# Redesigning a minibinder for a bacterial hemerythrin family protein

The target is a hemerythrin family protein from a Rhodocyclaceae bacterium: MSKVIQWSDSLDIGIPEIDSQHQGLVDTINTLWEAIIHKADAGRVTQILDELQRYVVSHFTAEEALMRVQGYPRFEEHRAEHQVFRQRIQAARQCAESGDLPQLELLRYLTDWLVRHIQGGDRDYADYFESRRRPRSMVSRFVSALTGSRA

The starting binder is a 73-residue minibinder: SEKVRRAREALAEAIKAWEENGQKPAVVERAKRVLFVLKKAPYGSAGEYERLARENGIEPQDDFFEVIIDLLQ

In silico complex, binder last:
Amino acid sequence: MSKVIQWSDSLDIGIPEIDSQHQGLVDTINTLWEAIIHKADAGRVTQILDELQRYVVSHFTAEEALMRVQGYPRFEEHRAEHQVFRQRIQAARQCAESGDLPQLELLRYLTDWLVRHIQGGDRDYADYFESRRRPRSMVSRFVSALTGSRA
Amino acid sequence: SEKVRRAREALAEAIKAWEENGQKPAVVERAKRVLFVLKKAPYGSAGEYERLARENGIEPQDDFFEVIIDLLQ
Repeated sequence: MSKVIQWSDSLDIGIPEIDSQHQGLVDTINTLWEAIIHKADAGRVTQILDELQRYVVSHFTAEEALMRVQGYPRFEEHRAEHQVFRQRIQAARQCAESGDLPQLELLRYLTDWLVRHIQGGDRDYADYFESRRRPRSMVSRFVSALTGSRA
Repeated sequence: SEKVRRAREALAEAIKAWEENGQKPAVVERAKRVLFVLKKAPYGSAGEYERLARENGIEPQDDFFEVIIDLLQ
């Protein structure tokens, strides 16, 4: 089965729980792709977008909390990128309910945005934490505890 | 201290986002109890945080509480 995003080591930022959550986001986008190519109804597409939004809010909230606690200098720029992505998902949910969603255009946007964001802004804060000598296991435990994940 | 203030602000914003977006109630309630402890003792010692945690239903070995206190070091 083809996927719209293939996970690769180029997407790893080196913090296990964050890498795991990024894999979860990739999996959710691939689930959306599967629903679209199998012509799932608007209710199913909306359900997947709801799941994506909940996952995104949980994930971005944990990253933003971490950045604030650690005094990451580019926090506001990073949060602004998060807000744009969340707003696009919210708009897509509304379009899906009315049957007007440009589904392939949305998938292209989600895919391109996520890959660029992980390789850009997320790698930047991971490098910042490493420069501050924050153990990756502690950062990973913080995110896991904050999002309610189990290791 | 400045780290405690940043932690309080980060937790308050996380709680707000979670409540608006349907996060698990247990996660939200735990975060609220930790936030309360940090508000009560903005300059607290490790021992004072442990006492307040017990008084507020946070187990001393709670992973979330432990990580927060470690980050404040």

The site is mostly helical. One stretch of the target presents Val57, Thr61, Ala65 and Val69, with Arg68 and Arg79 adding positive charge. Another presents hydrophobic Met138, Phe142, Ala145 and Leu146 alongside Arg141 and Thr147. The starting binder laid its first helix mainly along the former and its fourth mainly against the latter.

All structures and outcomes here are predictions, with no experiments behind them. Each step was made on the best design so far and compared with it.

## Step 1: Q61D

The Q61D variant was predicted to perform on par with the starting design. Binder position 61 lies in a loop, where neither glutamine nor the negatively charged aspartate made steady contact with the target. The change was not kept.

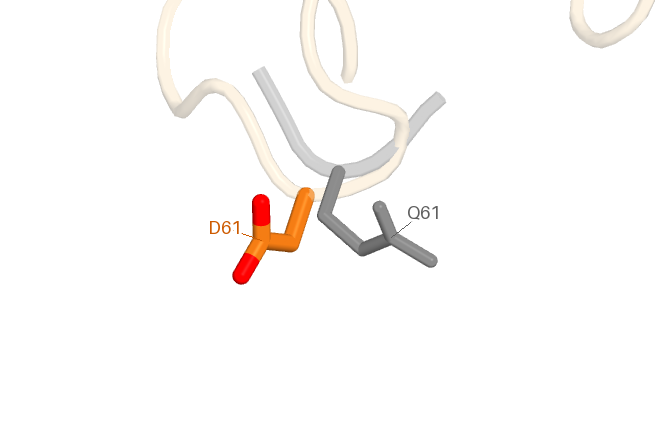
Q61D, with the old side chain in gray and the new in orange; target residues, blue in these close-ups, are too distant to appear. Dashes in these pictures mark polar contacts in a single prediction; a bond that most other predictions lack is treated as absent in the text.

## Step 2: E13D+Q23L

The predicted binding outlook for E13D+Q23L was strongly positive. In the binder's first helix, Glu13 had formed salt bridges with target Arg68 and Arg79, while the shorter Asp13 kept only the one to Arg68. In the following loop, Gln23 had just grazed target Ser58 and Thr147, whereas Leu23 packed against target Val57.

Binder Ala14, Ala17 and Trp18 also gained packing, though binder Arg30 lost a backbone hydrogen bond to target Ala145. Pairing leucine with a hydrophobic valine plausibly helped, but neither change was tested alone. Both were carried forward.

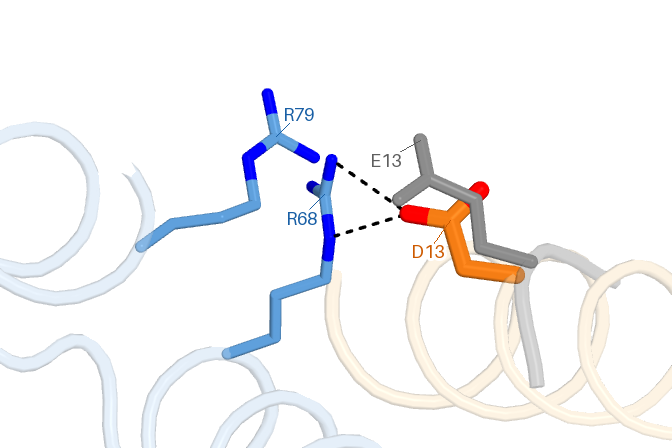
E13D with target Arg68 and Arg79.

## Step 3: D62N

Against the best design so far, D62N lost heavily on predicted affinity. It removed a negative charge from a binder loop position that had no steady target contact before or after. Binder Ala14 slipped off target Leu146, but that hardly explains so large a drop. The change was dropped.

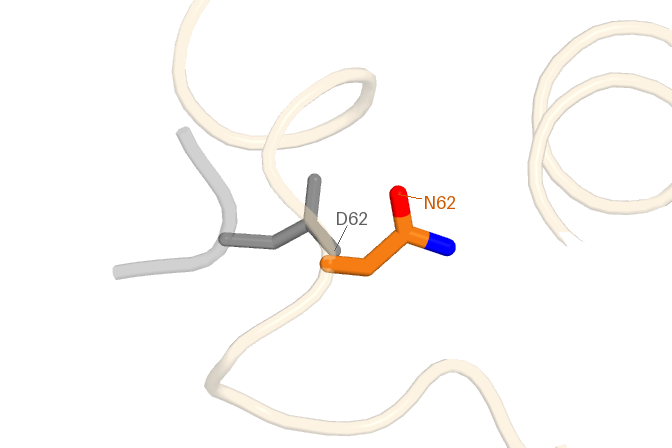
D62N, with no target residue close enough to draw.

## Step 4: A10Y+R30Y

With A10Y+R30Y in the binder, predicted affinity fell sharply. Ala10, in the first helix, had nestled against target Ala65 and Arg68, while Arg30, in the second, had only brushed target Ala145 and Arg150. The variant could not be placed confidently on the target. A tyrosine ring may not fit where a methyl group sat, though either change could be responsible. Neither was kept.

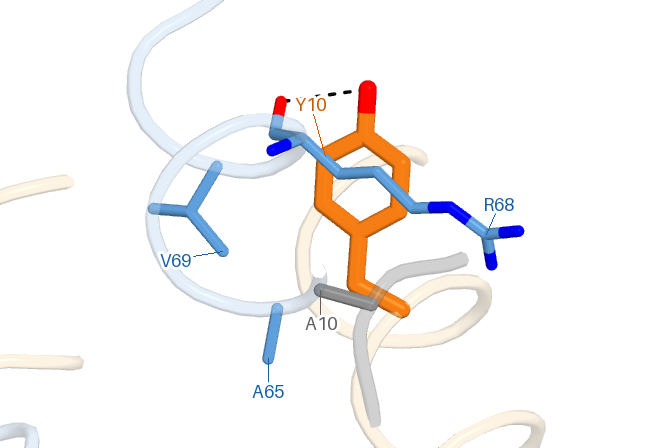
A10Y with target Ala65, Arg68 and Val69.

## Step 5: I58V

Modelled binding of I58V was weaker than that of the best design so far. This binder loop residue lost a methyl group and had no steady target contact in either form. Binder Leu23 gained packing against target Arg54, and binder Ala14 lost it against target Leu146. These shifts offer no clear explanation, and Ile58 stayed.

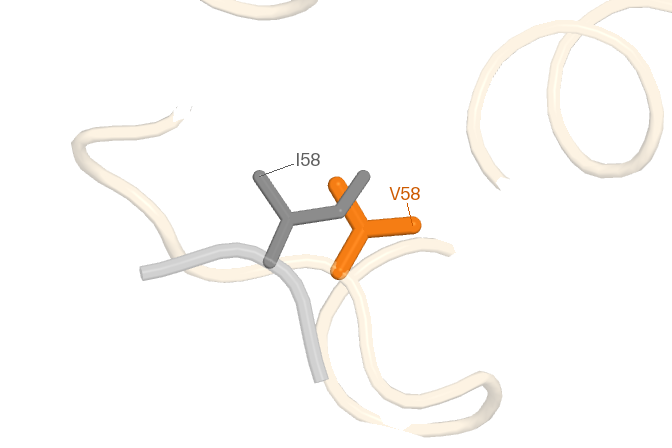
I58V, with no target residue close enough to draw.

## Step 6: K24N

The K24N variant was predicted to perform far worse than the best design so far. Lys24, in the loop after the binder's first helix, had packed against target Thr147 and hydrogen-bonded to its backbone. With asparagine, no reliable binding pose emerged. The shorter side chain probably lacked the reach to hold that edge of the site, and lysine was retained.

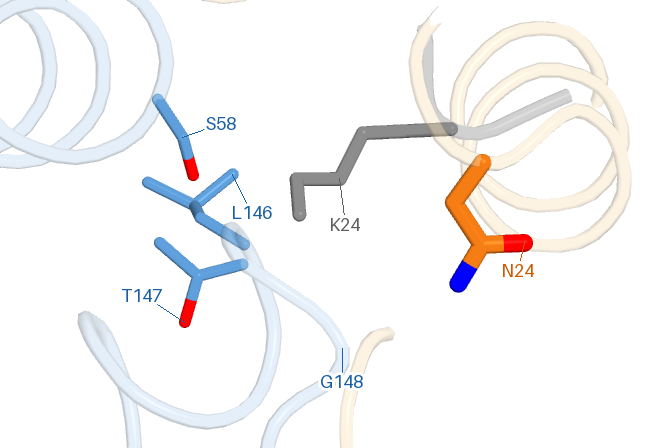
K24N with target Ser58, Leu146, Thr147 and Gly148.

## Step 7: W18F

For W18F, the computed binding outlook was positive. Trp18, in the binder's first helix, had spread across target Val57, Ser58, Thr61 and Leu146, while Phe18 concentrated on Thr61 and Leu146. Binder Leu23 picked up target Arg54, although binder Ala14, Ala17 and Ile68 lost packing.

The gain therefore did not come from touching more of the target. Perhaps the smaller, entirely nonpolar ring sat more comfortably between the two stretches of the site. W18F was carried forward.

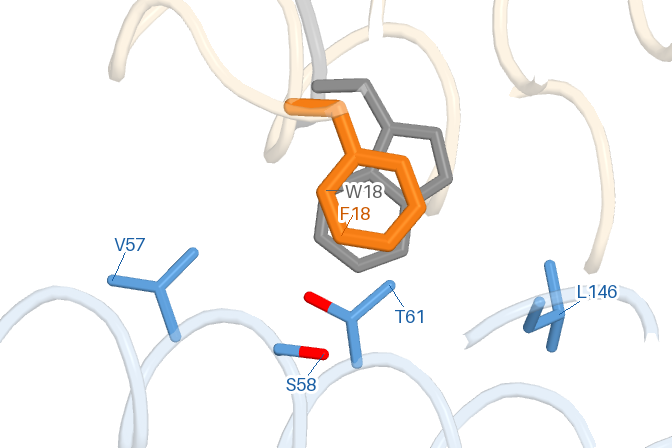
W18F with target Val57, Ser58, Thr61 and Leu146.

## Step 8: D70N

D70N tied with the best design so far on predicted affinity. Asp70, in the binder's fourth helix, had only skimmed target Met138 and Arg141. Neutral Asn70 packed against Met138, and binder Ala14 and Ile68 regained their packing. Giving up a negative charge near an arginine may have offset those gains. The change was not kept.

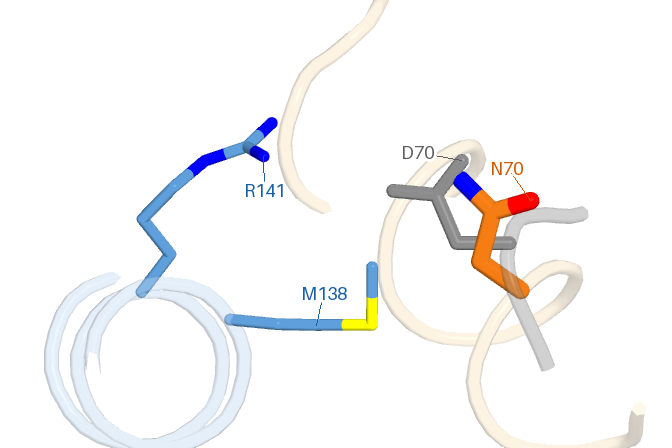
D70N with target Met138 and Arg141.

## Step 9: V67F

When V67F went into the binder, predicted affinity held steady. Val67, in the fourth helix, had rested on target Met138 and Phe142. Phenylalanine kept both and also reached target Val69 and Val139. The hydrophobic patch seemed to have room for a ring without rewarding it, so valine stayed.

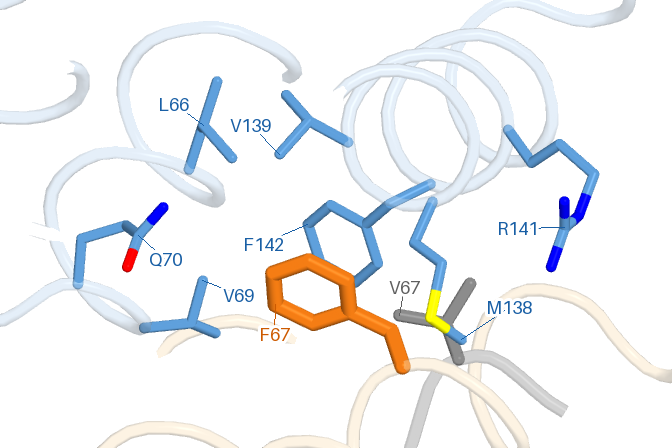
V67F with target residues including Val69, Met138, Val139 and Phe142.

## Step 10: E9N

Modelled binding of E9N was on par with that of the best design so far. Glu9, in the binder's first helix, had both packed against target Arg68 and formed a salt bridge with it. Asn9 kept only the packing, and binder Val67 lost touch with target Met138. The salt bridge looked dispensable, perhaps because binder Asp13 also paired with Arg68. The change was set aside.

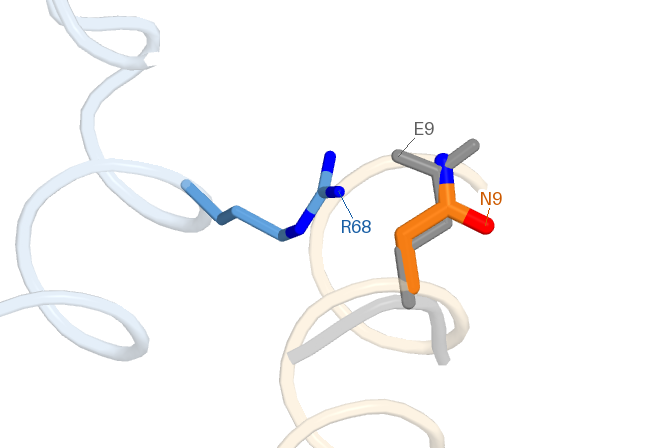
E9N with target Arg68.

## Step 11: V37L+D62N

The V37L+D62N variant was predicted to perform better than the best design so far. Neither binder position 37, in the second helix, nor loop position 62 made steady target contact before or after. Binder Asp13 gained packing against target Arg68, while binder Arg6 came near the like-charged target Arg132.

The contacts leave this gain largely unexplained. Leucine might have adjusted the binder's own packing, but it was never tested alone. D62N had fared very poorly in step 3, before W18F, so its effect may depend on the surrounding sequence. Both changes were carried forward.

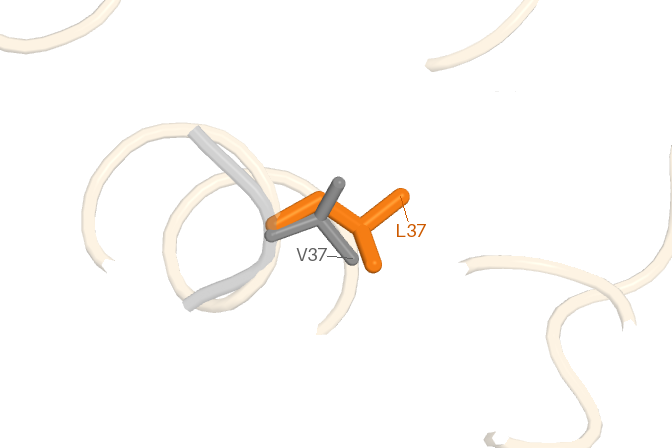
V37L, with no target residue close enough to draw.

## Step 12: P60T

The predicted outlook for P60T was strongly negative. Binder Pro60 had no steady target contact, yet the threonine variant could not be confidently positioned. Proline restricts the backbone, so it may have shaped the loop leading into the fourth helix. Pro60 stayed.

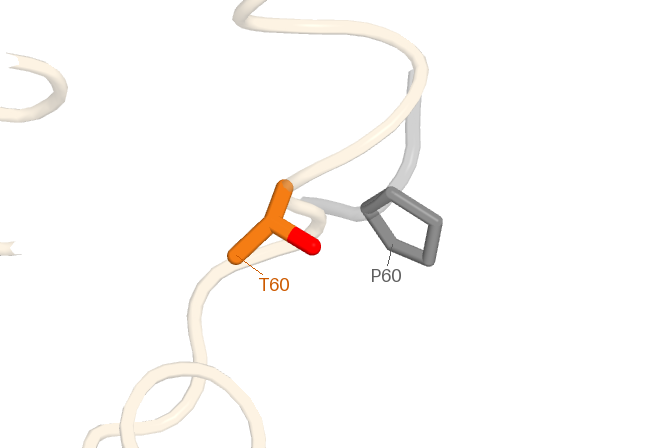
P60T laid onto the earlier design's pose, with no target residue close enough to draw.

## Step 13: A46P

On predicted affinity, A46P tied with the best design so far. Neither residue at this position in the binder's third helix made steady target contact, and binder Asp13 lost its packing against target Arg68. Proline often disrupts helices, but it appeared to be tolerated here. It was not kept.

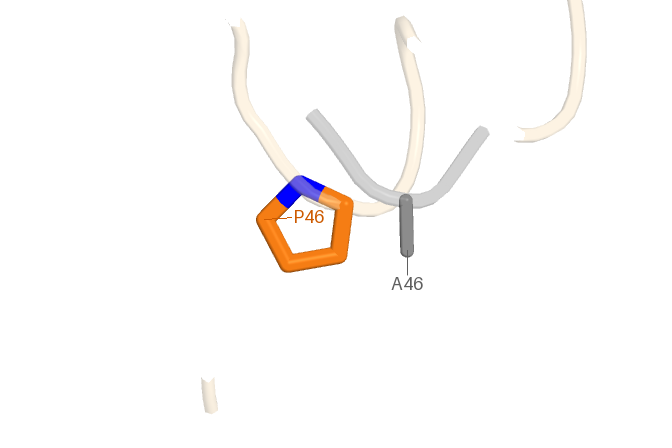
A46P, with no target residue close enough to draw.

## Step 14: A14M+V67M

Putting A14M+V67M into the binder sent predicted affinity steeply down. In the first helix, Met14 packed against target Thr61 and Leu146, which alanine had scarcely reached. Val67 had contacted target Met138, Arg141 and Phe142, but Met67 kept only Phe142. Binder Asp13 also lost its packing on target Arg68 and a salt bridge to target Arg79, present again in the best design so far.

Extra bulk at position 14 may have nudged the helices out of place, though the two changes cannot be separated. Both were dropped.

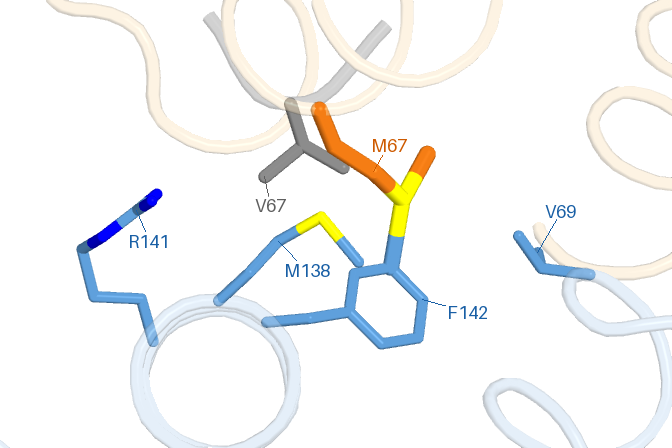
V67M with target Val69, Met138, Arg141 and Phe142.

## Step 15: E9F+L23Y

Computed binding of E9F+L23Y was weaker than that of the best design so far. Binder Phe9 hardly met target Arg68, giving up glutamate's packing and salt bridge. Binder Tyr23 left target Arg54 and Val57, where leucine had sat, for Ser58 and Thr147, hydrogen-bonding to the latter's backbone.

Binder Ala14, Val27 and Arg30 gained contacts, while binder Asp13 loosened its hold on target Arg68 and Arg79. Since step 10 had tolerated losing the Glu9 salt bridge, the lost packing or the shift in Asp13 seems a likelier cause. Neither change was kept.

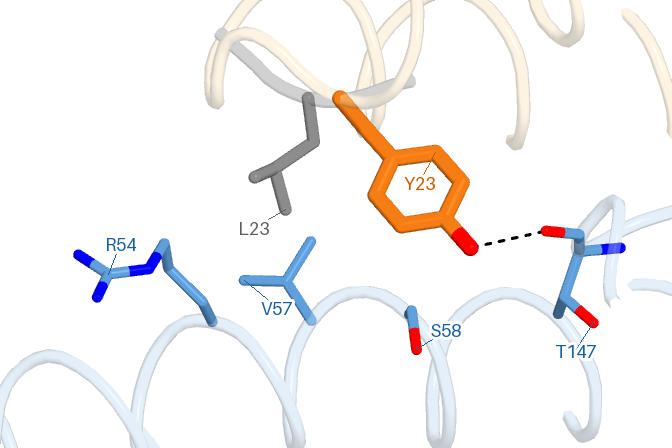
L23Y with target Arg54, Val57, Ser58 and Thr147.

## Step 16: K24S+V67E

The K24S+V67E variant was predicted to perform worse than the best design so far. Binder Ser24 lost lysine's hold on target Thr147. Binder Glu67 still packed against target Arg141 and Phe142 but traded Met138 for Ala145, and formed no salt bridge with the arginine. Binder Arg6 gained hydrogen bonds to the backbone of target Arg68 and Val69, without rescuing the variant.

Shortening position 24 again or placing a charge on a hydrophobic patch could each have been costly. Both changes were dropped.

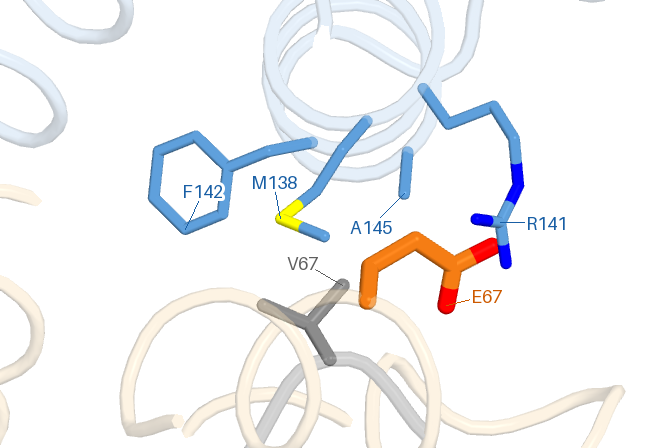
V67E with target Met138, Arg141, Phe142 and Ala145.

## The final design

The best design overall came from step 11 and carried E13D+W18F+Q23L+V37L+D62N. It was predicted to bind far better than the start, with a confidently modelled interface.

Its sequence: SEKVRRAREALADAIKAFEENGLKPAVVERAKRVLFLLKKAPYGSAGEYERLARENGIEPQNDFFEVIIDLLQ

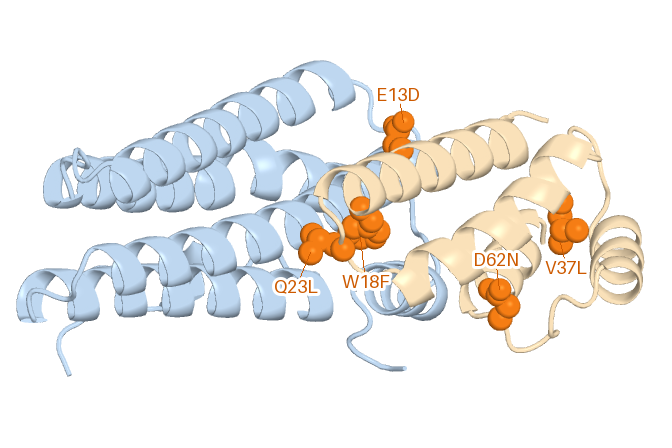
The final complex, with the target in pale blue, the binder in pale orange and side chains that differ from the start as orange spheres.

## What this target wants from a binder

The predictions favor a hydrophobic center. Binder Phe18 covers target Thr61 and Leu146, where it outdid tryptophan, and binder Leu23 rests on target Arg54 and Val57. Binder Leu11, Val27, Phe64 and Val67 share the target patch running from Met138 to Leu146. At position 67, valine was enough and phenylalanine did equally well.

Around that center, the favored design has a long lysine at binder position 24 reaching the backbone of target Thr147. Binder Asp13 pairs with target Arg68 and Arg79. Binder Glu9 and Asp70 also meet target arginines, but either could become asparagine at no clear predicted cost.

The predictions argue against shortening binder Lys24 or replacing Pro60 with threonine or Ile58 with valine, even though those last two make no steady target contact. They also suggest avoiding bulk at binder positions 10 and 14, tyrosine at 23, and methionine or glutamate at 67, although each was tested only alongside another change.